Scientist: The target is ribosomal protein bS20 from Mycoplasma pneumoniae: MANIKSNEKRLRQNIKRNLNNKGQKTKLKTNVKNFHKEINLDNLGNVYSQADRLARKGIISTNRARRLKSRNVAVLNKTQVTAVEGK

The starting binder is an antibody Fv: VH: EVQLVQSGAEVKKPGASVKVSCKASGYDIRYYYTHWVRQAPGQGLEWIGGIFDLIGLRKYRRKFQGRVTMTADTSTSTVYMELSSLRSEDTAVYYCTRRGYNQIGGGLAYWGQGTLVTVSS VL: DVQVTQSPSSLSASVGDRVTITCRSSQSVPYSGVKNTLSWYLHKPGKAPQLLIYGASNLESGVPDRFSGSGSGTDFTLTISSLQPEDFATYYCLQKGILYATFGQGTKVEIK

Structure prediction before any mutation:
């Protein structure tokens, strides 16, 4: 029989880690939402910072972080080009 | 805690260059747009430009284009502004500044203490 | 280039007075997908500027609630409901786009 106390401790730690990871992913989604609501360099920086943090912690893959960053830079660049044209 | 600590006052002759430093603590300077602002005696605040090191972006107000260069050194957490071909009207207090943590509508909440640059013959 | 005009350029007031300063931007927003932001600052000689209002109407943390901001589009107002001795200073609005920022000329509030 597996050690019941050891299995219970491991389960509690997994639940705590999953809740923390969910909170970190939610923060990333909020940063992306805020960047799209108000497109500027600082809000882009928040997206990059959180994506890099989650990738360093292994919560998201490095490739997923890179793709997310690339998509949001493209949004900024498209908005910047459009703003220049509208001058 | 975010802090911006600038280099000390400088006295320069016309035609020289000055390089003002802004050492940041409490955050990673790559992810934030750092602005430079000055105030000449008897004048208002004037935005000079900014640097967003994450994507290699530097933007300068037109009147400074060609005379100003902004750089960042991530290893020392320091942003620099260099102004060349100095004139007497460049005498001013120079500030580095960045936005606060409010993501919607955020203003420039964090300021360096200012660096007096005096240009005199 | 965006031009930002403050009015008045100076005013004299007494402690307890209500003070109103306006800020007008010559160009509201760049082409679609960009929001202009407007913020208000207090500046005294020998000190760094202090953020008072961000996003046109939001009070910065630690700033007294006698300060308020309003407006949208091209026209913005800073109001001081009851002027205090420490409020004698120069006030600036800042219009910030994606890449560029422009200060108004400033409004000097002097003791009458």
């Amino acid at each position: 029989m597996a050690n019941i106390k050891s299995n219970e401790k491991r389960l509690r730690q997994n639940i705590k880690r999953n809740l923390n990871n969910k909170g970190q992913k939610t923060k990333l989604k909020t940063n992306v939402k805020n960047f799209h609501k108000e497109i500027n360099l600082d809000n882009l920086g928040n997206v990059y910072s959180q994506a890099d943090r989650l990738a360093r912690k292994g919560i998201i893959s490095t490739n997923r972080a890179r793709r997310l960053k690339s998509r949001n830079v493209a949004v900024l660049n498209k908005t910047q080009v459009t703003a220049v044209e509208g001058k | 805690e975010v802090q911006l600590v600038q280099s000390g006052a400088e006295v320069k002759k016309p035609g020289a260059s000055v390089k003002v430093s802004c050492k940041a603590s409490g955050y990673d300077i790559r992810y934030y747009y750092t602005h430079w602002v000055r105030q000449a005696p008897g004048q208002g605040l004037e935005w000079i430009g900014g640097i967003f090191d994450l994507i290699g972006l530097r933007k300068y107000r037109r009147k400074f284009q060609g005379r100003v260069t902004m750089t960042a050194d991530t290893s020392t957490s320091t942003v620099y502004m260099e102004l060349s071909s100095l004139r007497s009207e460049d005498t001013a207090v120079y500030y580095c500044t960045r936005r606060g943590y409010n993501q919607i509508g955020g203003g420039l909440a964090y300021w360096g203490q200012g660096t007096l640059v005096t240009v005199s013959s | 280039d965006v031009q930002v005009t403050q009015s008045p350029s100076s005013l004299s007031a007494s402690v307890g007075d209500r003070v109103t300063i306006t800020c007008r931007s010559s160009q509201s927003v760049p082409y679609s997908g960009v929001k202009n932001t407007l913020s208000w600052y207090l500046h005294k000689p020998g000190k760094a500027p202090q953020l008072l209002i961000y996003g046109a109407s939001n009070l910065e943390s630690g700033v007294p609630d006698r300060f308020s901001g309003s407006g949208s589009g091209t026209d913005f107002t800073l109001t001081i409901s009851s002027l205090q001795p420490e409020d004698f200073a120069t006030y600036y609005c800042l219009q910030k786009g994606i890449l560029y920022a422009t200060f108004g000329q400033g409004t000097k509030v002097e003791i009458k």

Where do they meet?

Colleague: Structures and binding changes here are all computed, with no laboratory measurement. Numbering runs sequentially along each chain, with HC and LC marking the binder's heavy and light chains.

The site is mostly helical. HC Tyr31 lies against target Gly45, Tyr48 and Ser49 and hydrogen-bonds to Asp52. HC Tyr33 and Phe52 cover target Leu41, HC Leu54 meets target Tyr48, and HC Arg99 meets target Asp42. LC Ile98 and Leu99 reach target Thr79 and Gln80.

Scientist: Would HC Y33A with LC P30F/Y31E/V34H be predicted to bind more weakly than the start, or more strongly?

Colleague: Far more weakly, most likely. HC Tyr33 originally touches target Leu41 and makes a backbone hydrogen bond to Asp42, while the LC positions lack steady contacts. The variant has no reliable placement, so no single edit can be blamed.

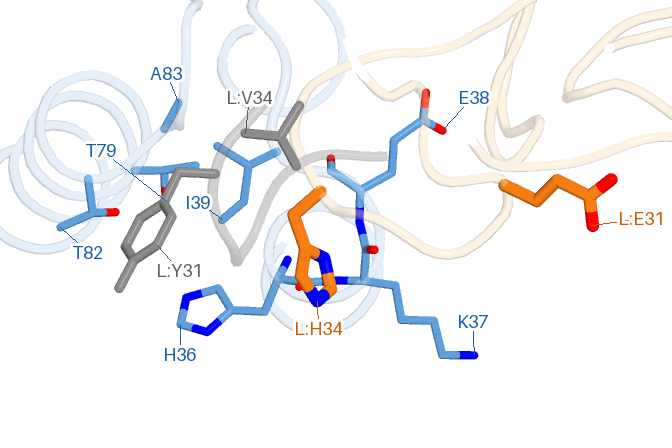
LC V34H/Y31E near target Glu38, Ile39 and Thr79, with old side chains gray, new ones orange and target residues blue. Throughout, dashed lines are the polar contacts of just the one model drawn; a bond that most other predictions lack is treated as absent in the text.

Scientist: How does HC L54A fare against the start?

Colleague: It fares better in the prediction and is carried forward. Alanine still touches target Tyr48, now joined by HC Ile55, and HC Phe52 gains target Leu44, though HC Tyr33 loses its backbone bond. The smaller side chain may let its neighbors settle against the helix.

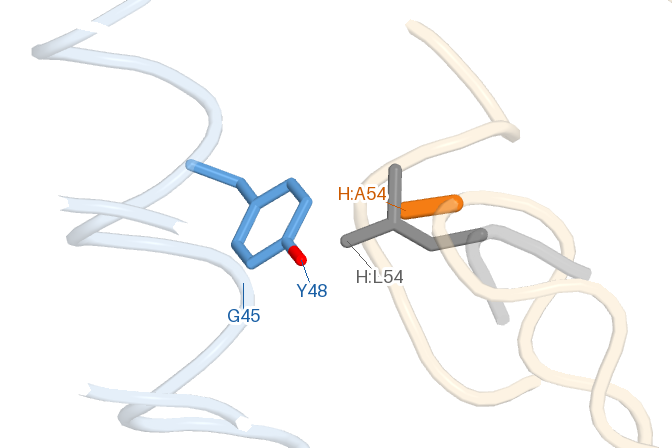
HC L54A beside target Gly45 and Tyr48.

Scientist: With HC Y33M/A54L/I104Y and LC K96L, would you expect a stronger or weaker binder?

Colleague: Much weaker, by prediction. The edits remove the salt bridge from LC Lys96 to target Asp42 and alter HC residues touching target Leu41, Tyr48 and Glu38. No dependable binding arrangement emerges to show which matters.

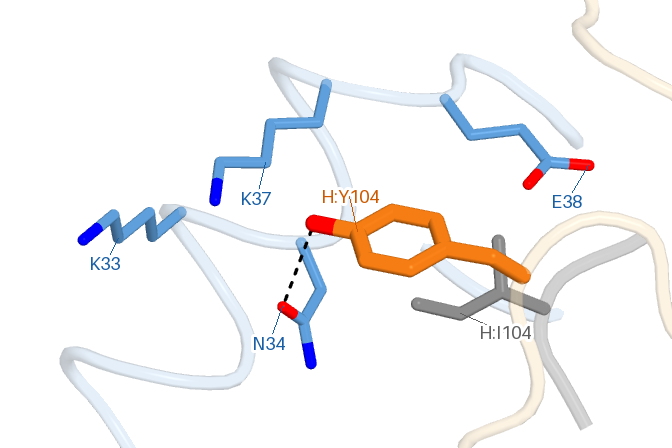
HC I104Y near target Asn34, Lys37 and Glu38.

Scientist: Classify the predicted effect of HC D28N/Q103G with LC K35Y/K96E: affinity-enhancing, affinity-reducing or neutral?

Colleague: Affinity-enhancing, as modelled, and all four edits stay. The binder shifts, and LC Tyr35 rests on target Glu38, Ile39 and Asn40, where lysine had no steady contact. LC Tyr31 gains a hydrogen bond to the backbone of target Gly86, and LC Val34 reaches target Thr79 and Ala83. LC position 96 gives up its salt bridge, and neither HC position holds the target before or after. The new aromatic surface may help, but this trial doesn't isolate it.

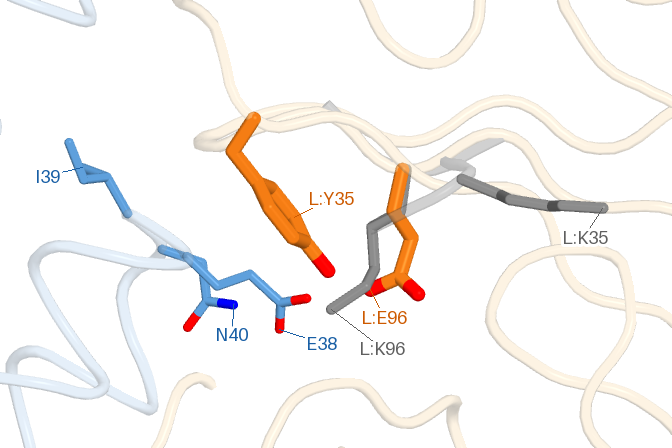
LC K35Y/K96E with target Glu38, Ile39 and Asn40, the old binder overlaid on the new pose.

Scientist: Does LC Y35I make the best design so far a weaker binder in the prediction?

Colleague: Not weaker, just about equivalent as computed, so tyrosine stays. Isoleucine keeps only the contact with target Glu38, while HC Arg99 trades its salt bridge with target Asp42 for one with Glu38. An aromatic ring seems dispensable here.

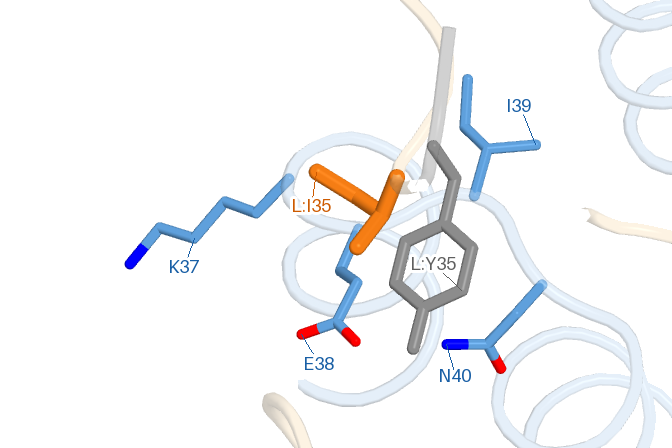
LC Y35I beside target Glu38, Ile39 and Asn40.

Scientist: Tell me whether HC Y32R/Y33M/Y101E with LC T37S affects predicted binding.

Colleague: It doesn't appear to, and nothing is kept. HC Arg32 hydrogen-bonds to target Asn46 and the Asp42 backbone, residues that tyrosine only grazes. HC Met33 preserves the contacts with target Leu41 and Asp42, suggesting methionine can serve there. HC Glu101 and LC Ser37 make no lasting contact, and LC Tyr35 slips off target Ile39 and Asn40, so gains and losses may cancel.

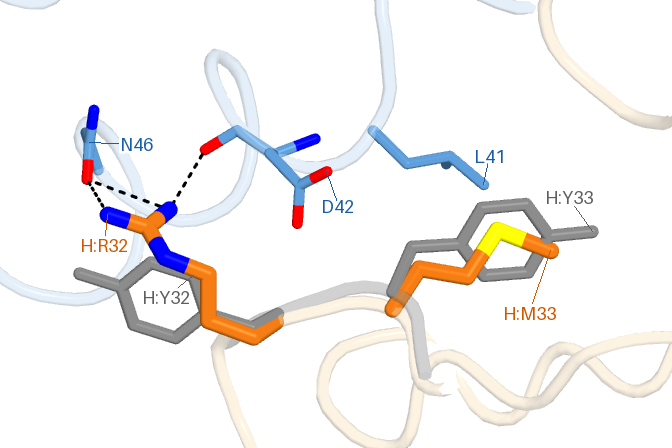
HC Y33M/Y32R with target Leu41, Asp42 and Asn46.

Scientist: Would HC A54L with LC Y31S/Y35K be expected to bind more weakly or more strongly?

Colleague: Far more weakly, the prediction says. Both LC tyrosines engage the target, Tyr31 at Gly86 and Tyr35 at the Glu38 to Asn40 loop, and HC position 54 regains bulk beside target Tyr48. Any of these edits could contribute, but the variant's placement is too uncertain to tell.

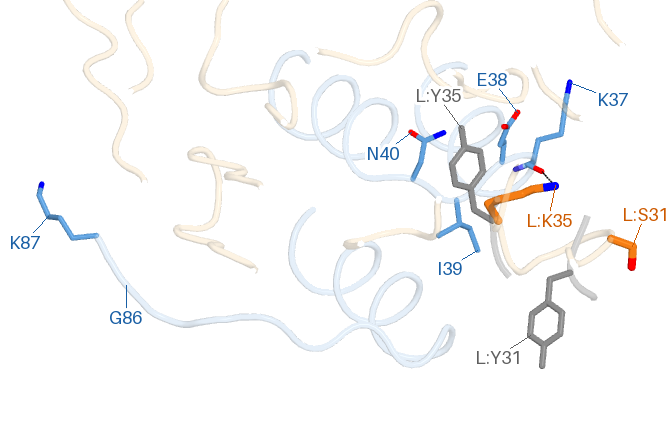
LC Y35K/Y31S near target Glu38, Ile39, Asn40 and Gly86.

Scientist: How does HC A54L/Y101E/G103Q with LC Y35K fare against the best design so far?

Colleague: About equally, by prediction, so it isn't adopted. LC Lys35 only brushes target Glu38, and HC Leu54 stays on target Tyr48. Unlike glycine, HC Gln103 hydrogen-bonds to target Asn31 and Asn34 and, through its backbone, Asn43. HC Arg30 also gains a salt bridge to target Asp52. These polar contacts may offset the lost packing.

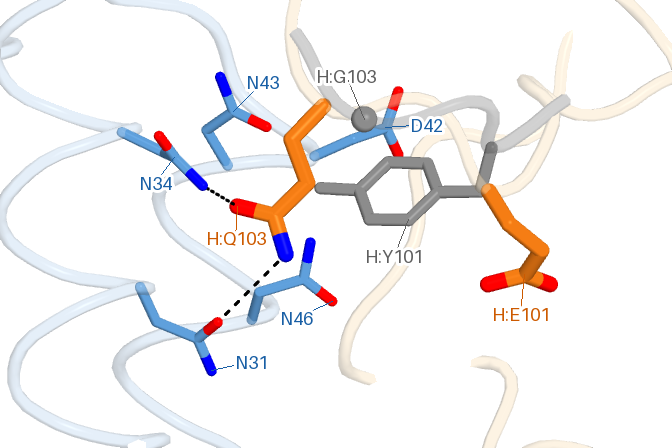
HC G103Q/Y101E with target Asn31, Asn34 and Asn43.

Scientist: With LC Y35K alone, would you expect a stronger or weaker binder?

Colleague: A far weaker one, as modelled. Lysine touches target Glu38 but loses Ile39 and Asn40, and LC Tyr31 loses its bond to target Gly86. Isoleucine also touches only Glu38 yet is tolerated, so reduced coverage can't be the whole reason. Perhaps a charged group is costly to shield from water here.

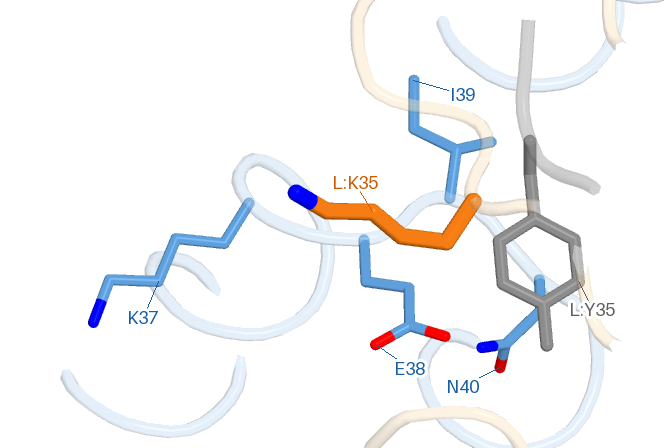
LC Y35K beside target Lys37, Glu38, Ile39 and Asn40.

Scientist: How would you classify the predicted effect of LC L99H on affinity?

Colleague: Affinity-reducing, as computed. Leucine lies against target Leu41 and Gln80, whereas histidine hydrogen-bonds to Gln80 and leaves Leu41. A polar bond seems a poor exchange for that hydrophobic contact.

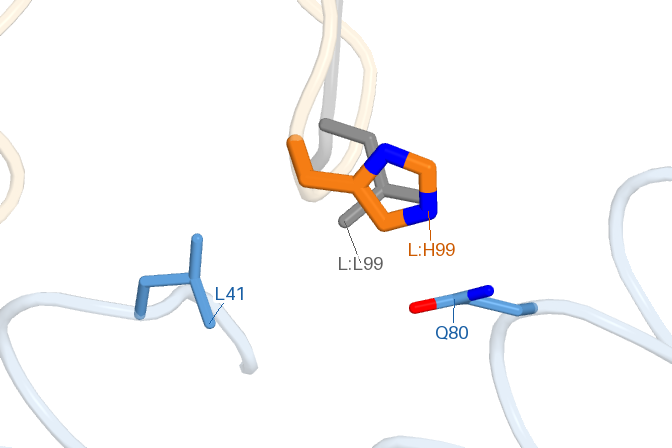
LC L99H with target Leu41 and Gln80.

Scientist: I wonder whether HC Y101E alone weakens predicted binding.

Colleague: Yes, it gives a weaker binder in the prediction. Tyrosine only skims target Asn43, and glutamate holds nothing steadily, so direct contacts explain little. Repulsion from target Asp42 is possible, and LC contacts with target Leu76, Thr79 and Gly86 are lost. Companion edits may mask this cost in the earlier combinations.

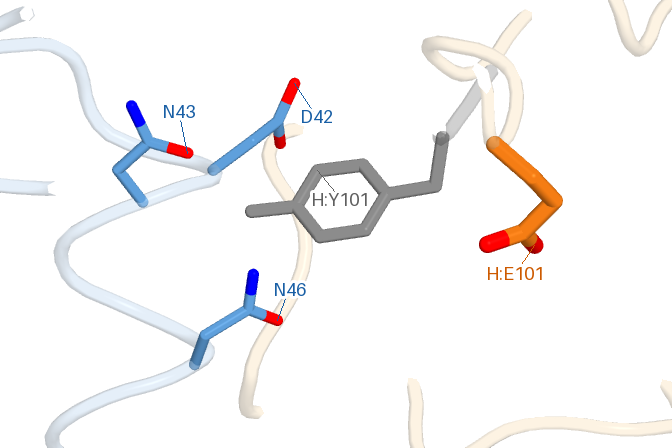
HC Y101E near target Asp42, Asn43 and Asn46.

Scientist: Tell me whether HC Y32K with LC T37S/L38F affects binding.

Colleague: It seems to: predicted binding improves, and all three edits carry forward. HC Lys32 sits against target Asp42, which tyrosine hardly reaches. Positive charge plausibly suits that acidic spot, though no salt bridge appears. Neither LC position has a steady target contact before or after, but they might reshape their loop, so the credit remains unassigned.

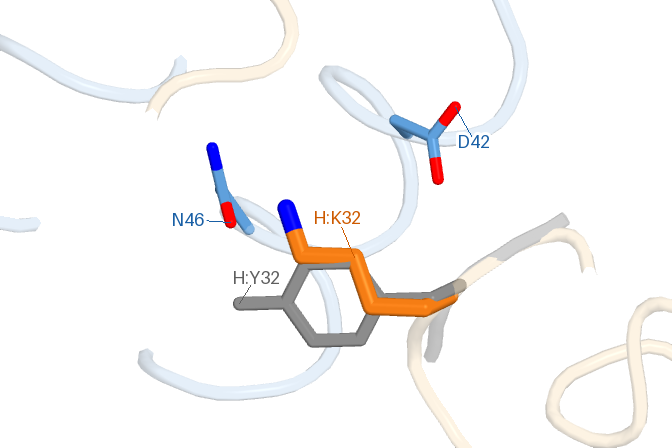
HC Y32K beside target Asp42 and Asn46.

Scientist: Would HC A54F be predicted to bind more weakly than that design, or more strongly?

Colleague: Much more weakly, most likely. Phenylalanine still meets target Tyr48, but the binder shifts. HC Phe52 loses target Leu44 and HC Ile55 loses target Tyr48, both contacts gained with alanine. The ring probably crowds its neighbors off the helix.

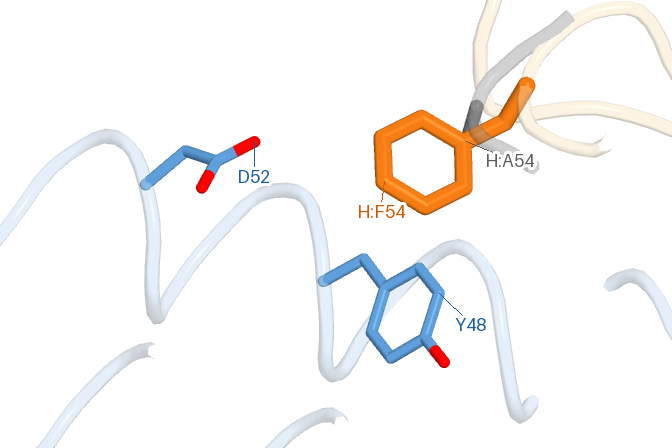
HC A54F with target Tyr48 and Asp52.

Scientist: Briefly, how does HC K32Y/A54I/I104T with LC Y35M fare?

Colleague: About equally in the prediction, so the best design so far stands. HC Tyr32 keeps target Asp42 and hydrogen-bonds to Asn46, HC Ile54 keeps target Tyr48, and HC Thr104 turns a glancing contact with target Glu38 into a backbone hydrogen bond. Against that, HC Arg99 loses its salt bridge to target Asp42. LC Tyr35 has no steady contact by this stage, and neither does methionine.

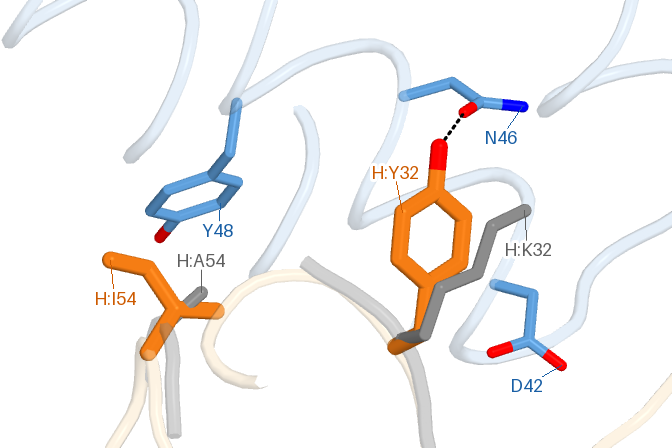
HC K32Y/A54I near target Asp42, Asn46 and Tyr48.

Scientist: With LC L99Y, would you expect a stronger or weaker binder?

Colleague: Neither; it is predicted to be comparable, and leucine stays. Tyrosine retains target Leu41 and Gln80, adding Leu76 and a hydrogen bond to Gln80, while the binder shifts and LC Ile98 loses target Gln80. Keeping Leu41 may be why tyrosine is tolerated where histidine is not.

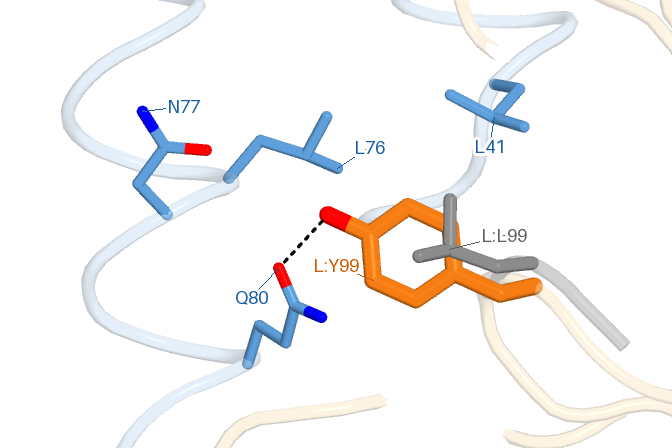
LC L99Y with target Leu41, Leu76 and Gln80.

Scientist: Which design comes out best overall?

Colleague: The one carrying HC D28N/Y32K/L54A/Q103G and LC K35Y/T37S/L38F/K96E. It is predicted to bind far better than the start, with a confidently modelled interface: VH: EVQLVQSGAEVKKPGASVKVSCKASGYNIRYKYTHWVRQAPGQGLEWIGGIFDAIGLRKYRRKFQGRVTMTADTSTSTVYMELSSLRSEDTAVYYCTRRGYNGIGGGLAYWGQGTLVTVSS VL: DVQVTQSPSSLSASVGDRVTITCRSSQSVPYSGVYNSFSWYLHKPGKAPQLLIYGASNLESGVPDRFSGSGSGTDFTLTISSLQPEDFATYYCLQEGILYATFGQGTKVEIK

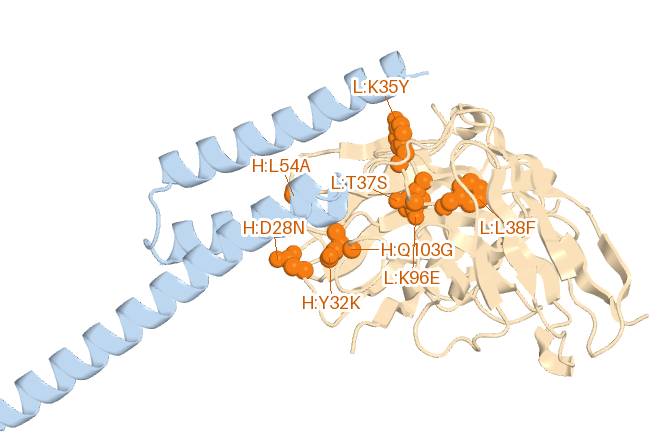
The final complex, with the target pale blue, the binder pale orange and side chains that differ from the start as orange spheres.

Scientist: So what does this target want from a binder?

Colleague: The predictions favor hydrophobic cover around target Leu41, supplied by HC Tyr33, Phe52 and Leu57 and LC Leu99. HC Tyr31 and Ile55 lie against target Tyr48, with a small residue preferred at HC position 54. Acidic target Glu38 and Asp42 suit positive partners: HC Arg99 bridges both, with HC Lys32 alongside. Nonpolar LC Val34 and Ile98 extend the interface to target Ile39, Leu76, Thr79 and Gln80, and LC position 35 does best uncharged.

They disfavor phenylalanine at HC 54, glutamate at HC 101, lysine at LC 35 and histidine at LC 99, although accompanying edits can hide some of those costs.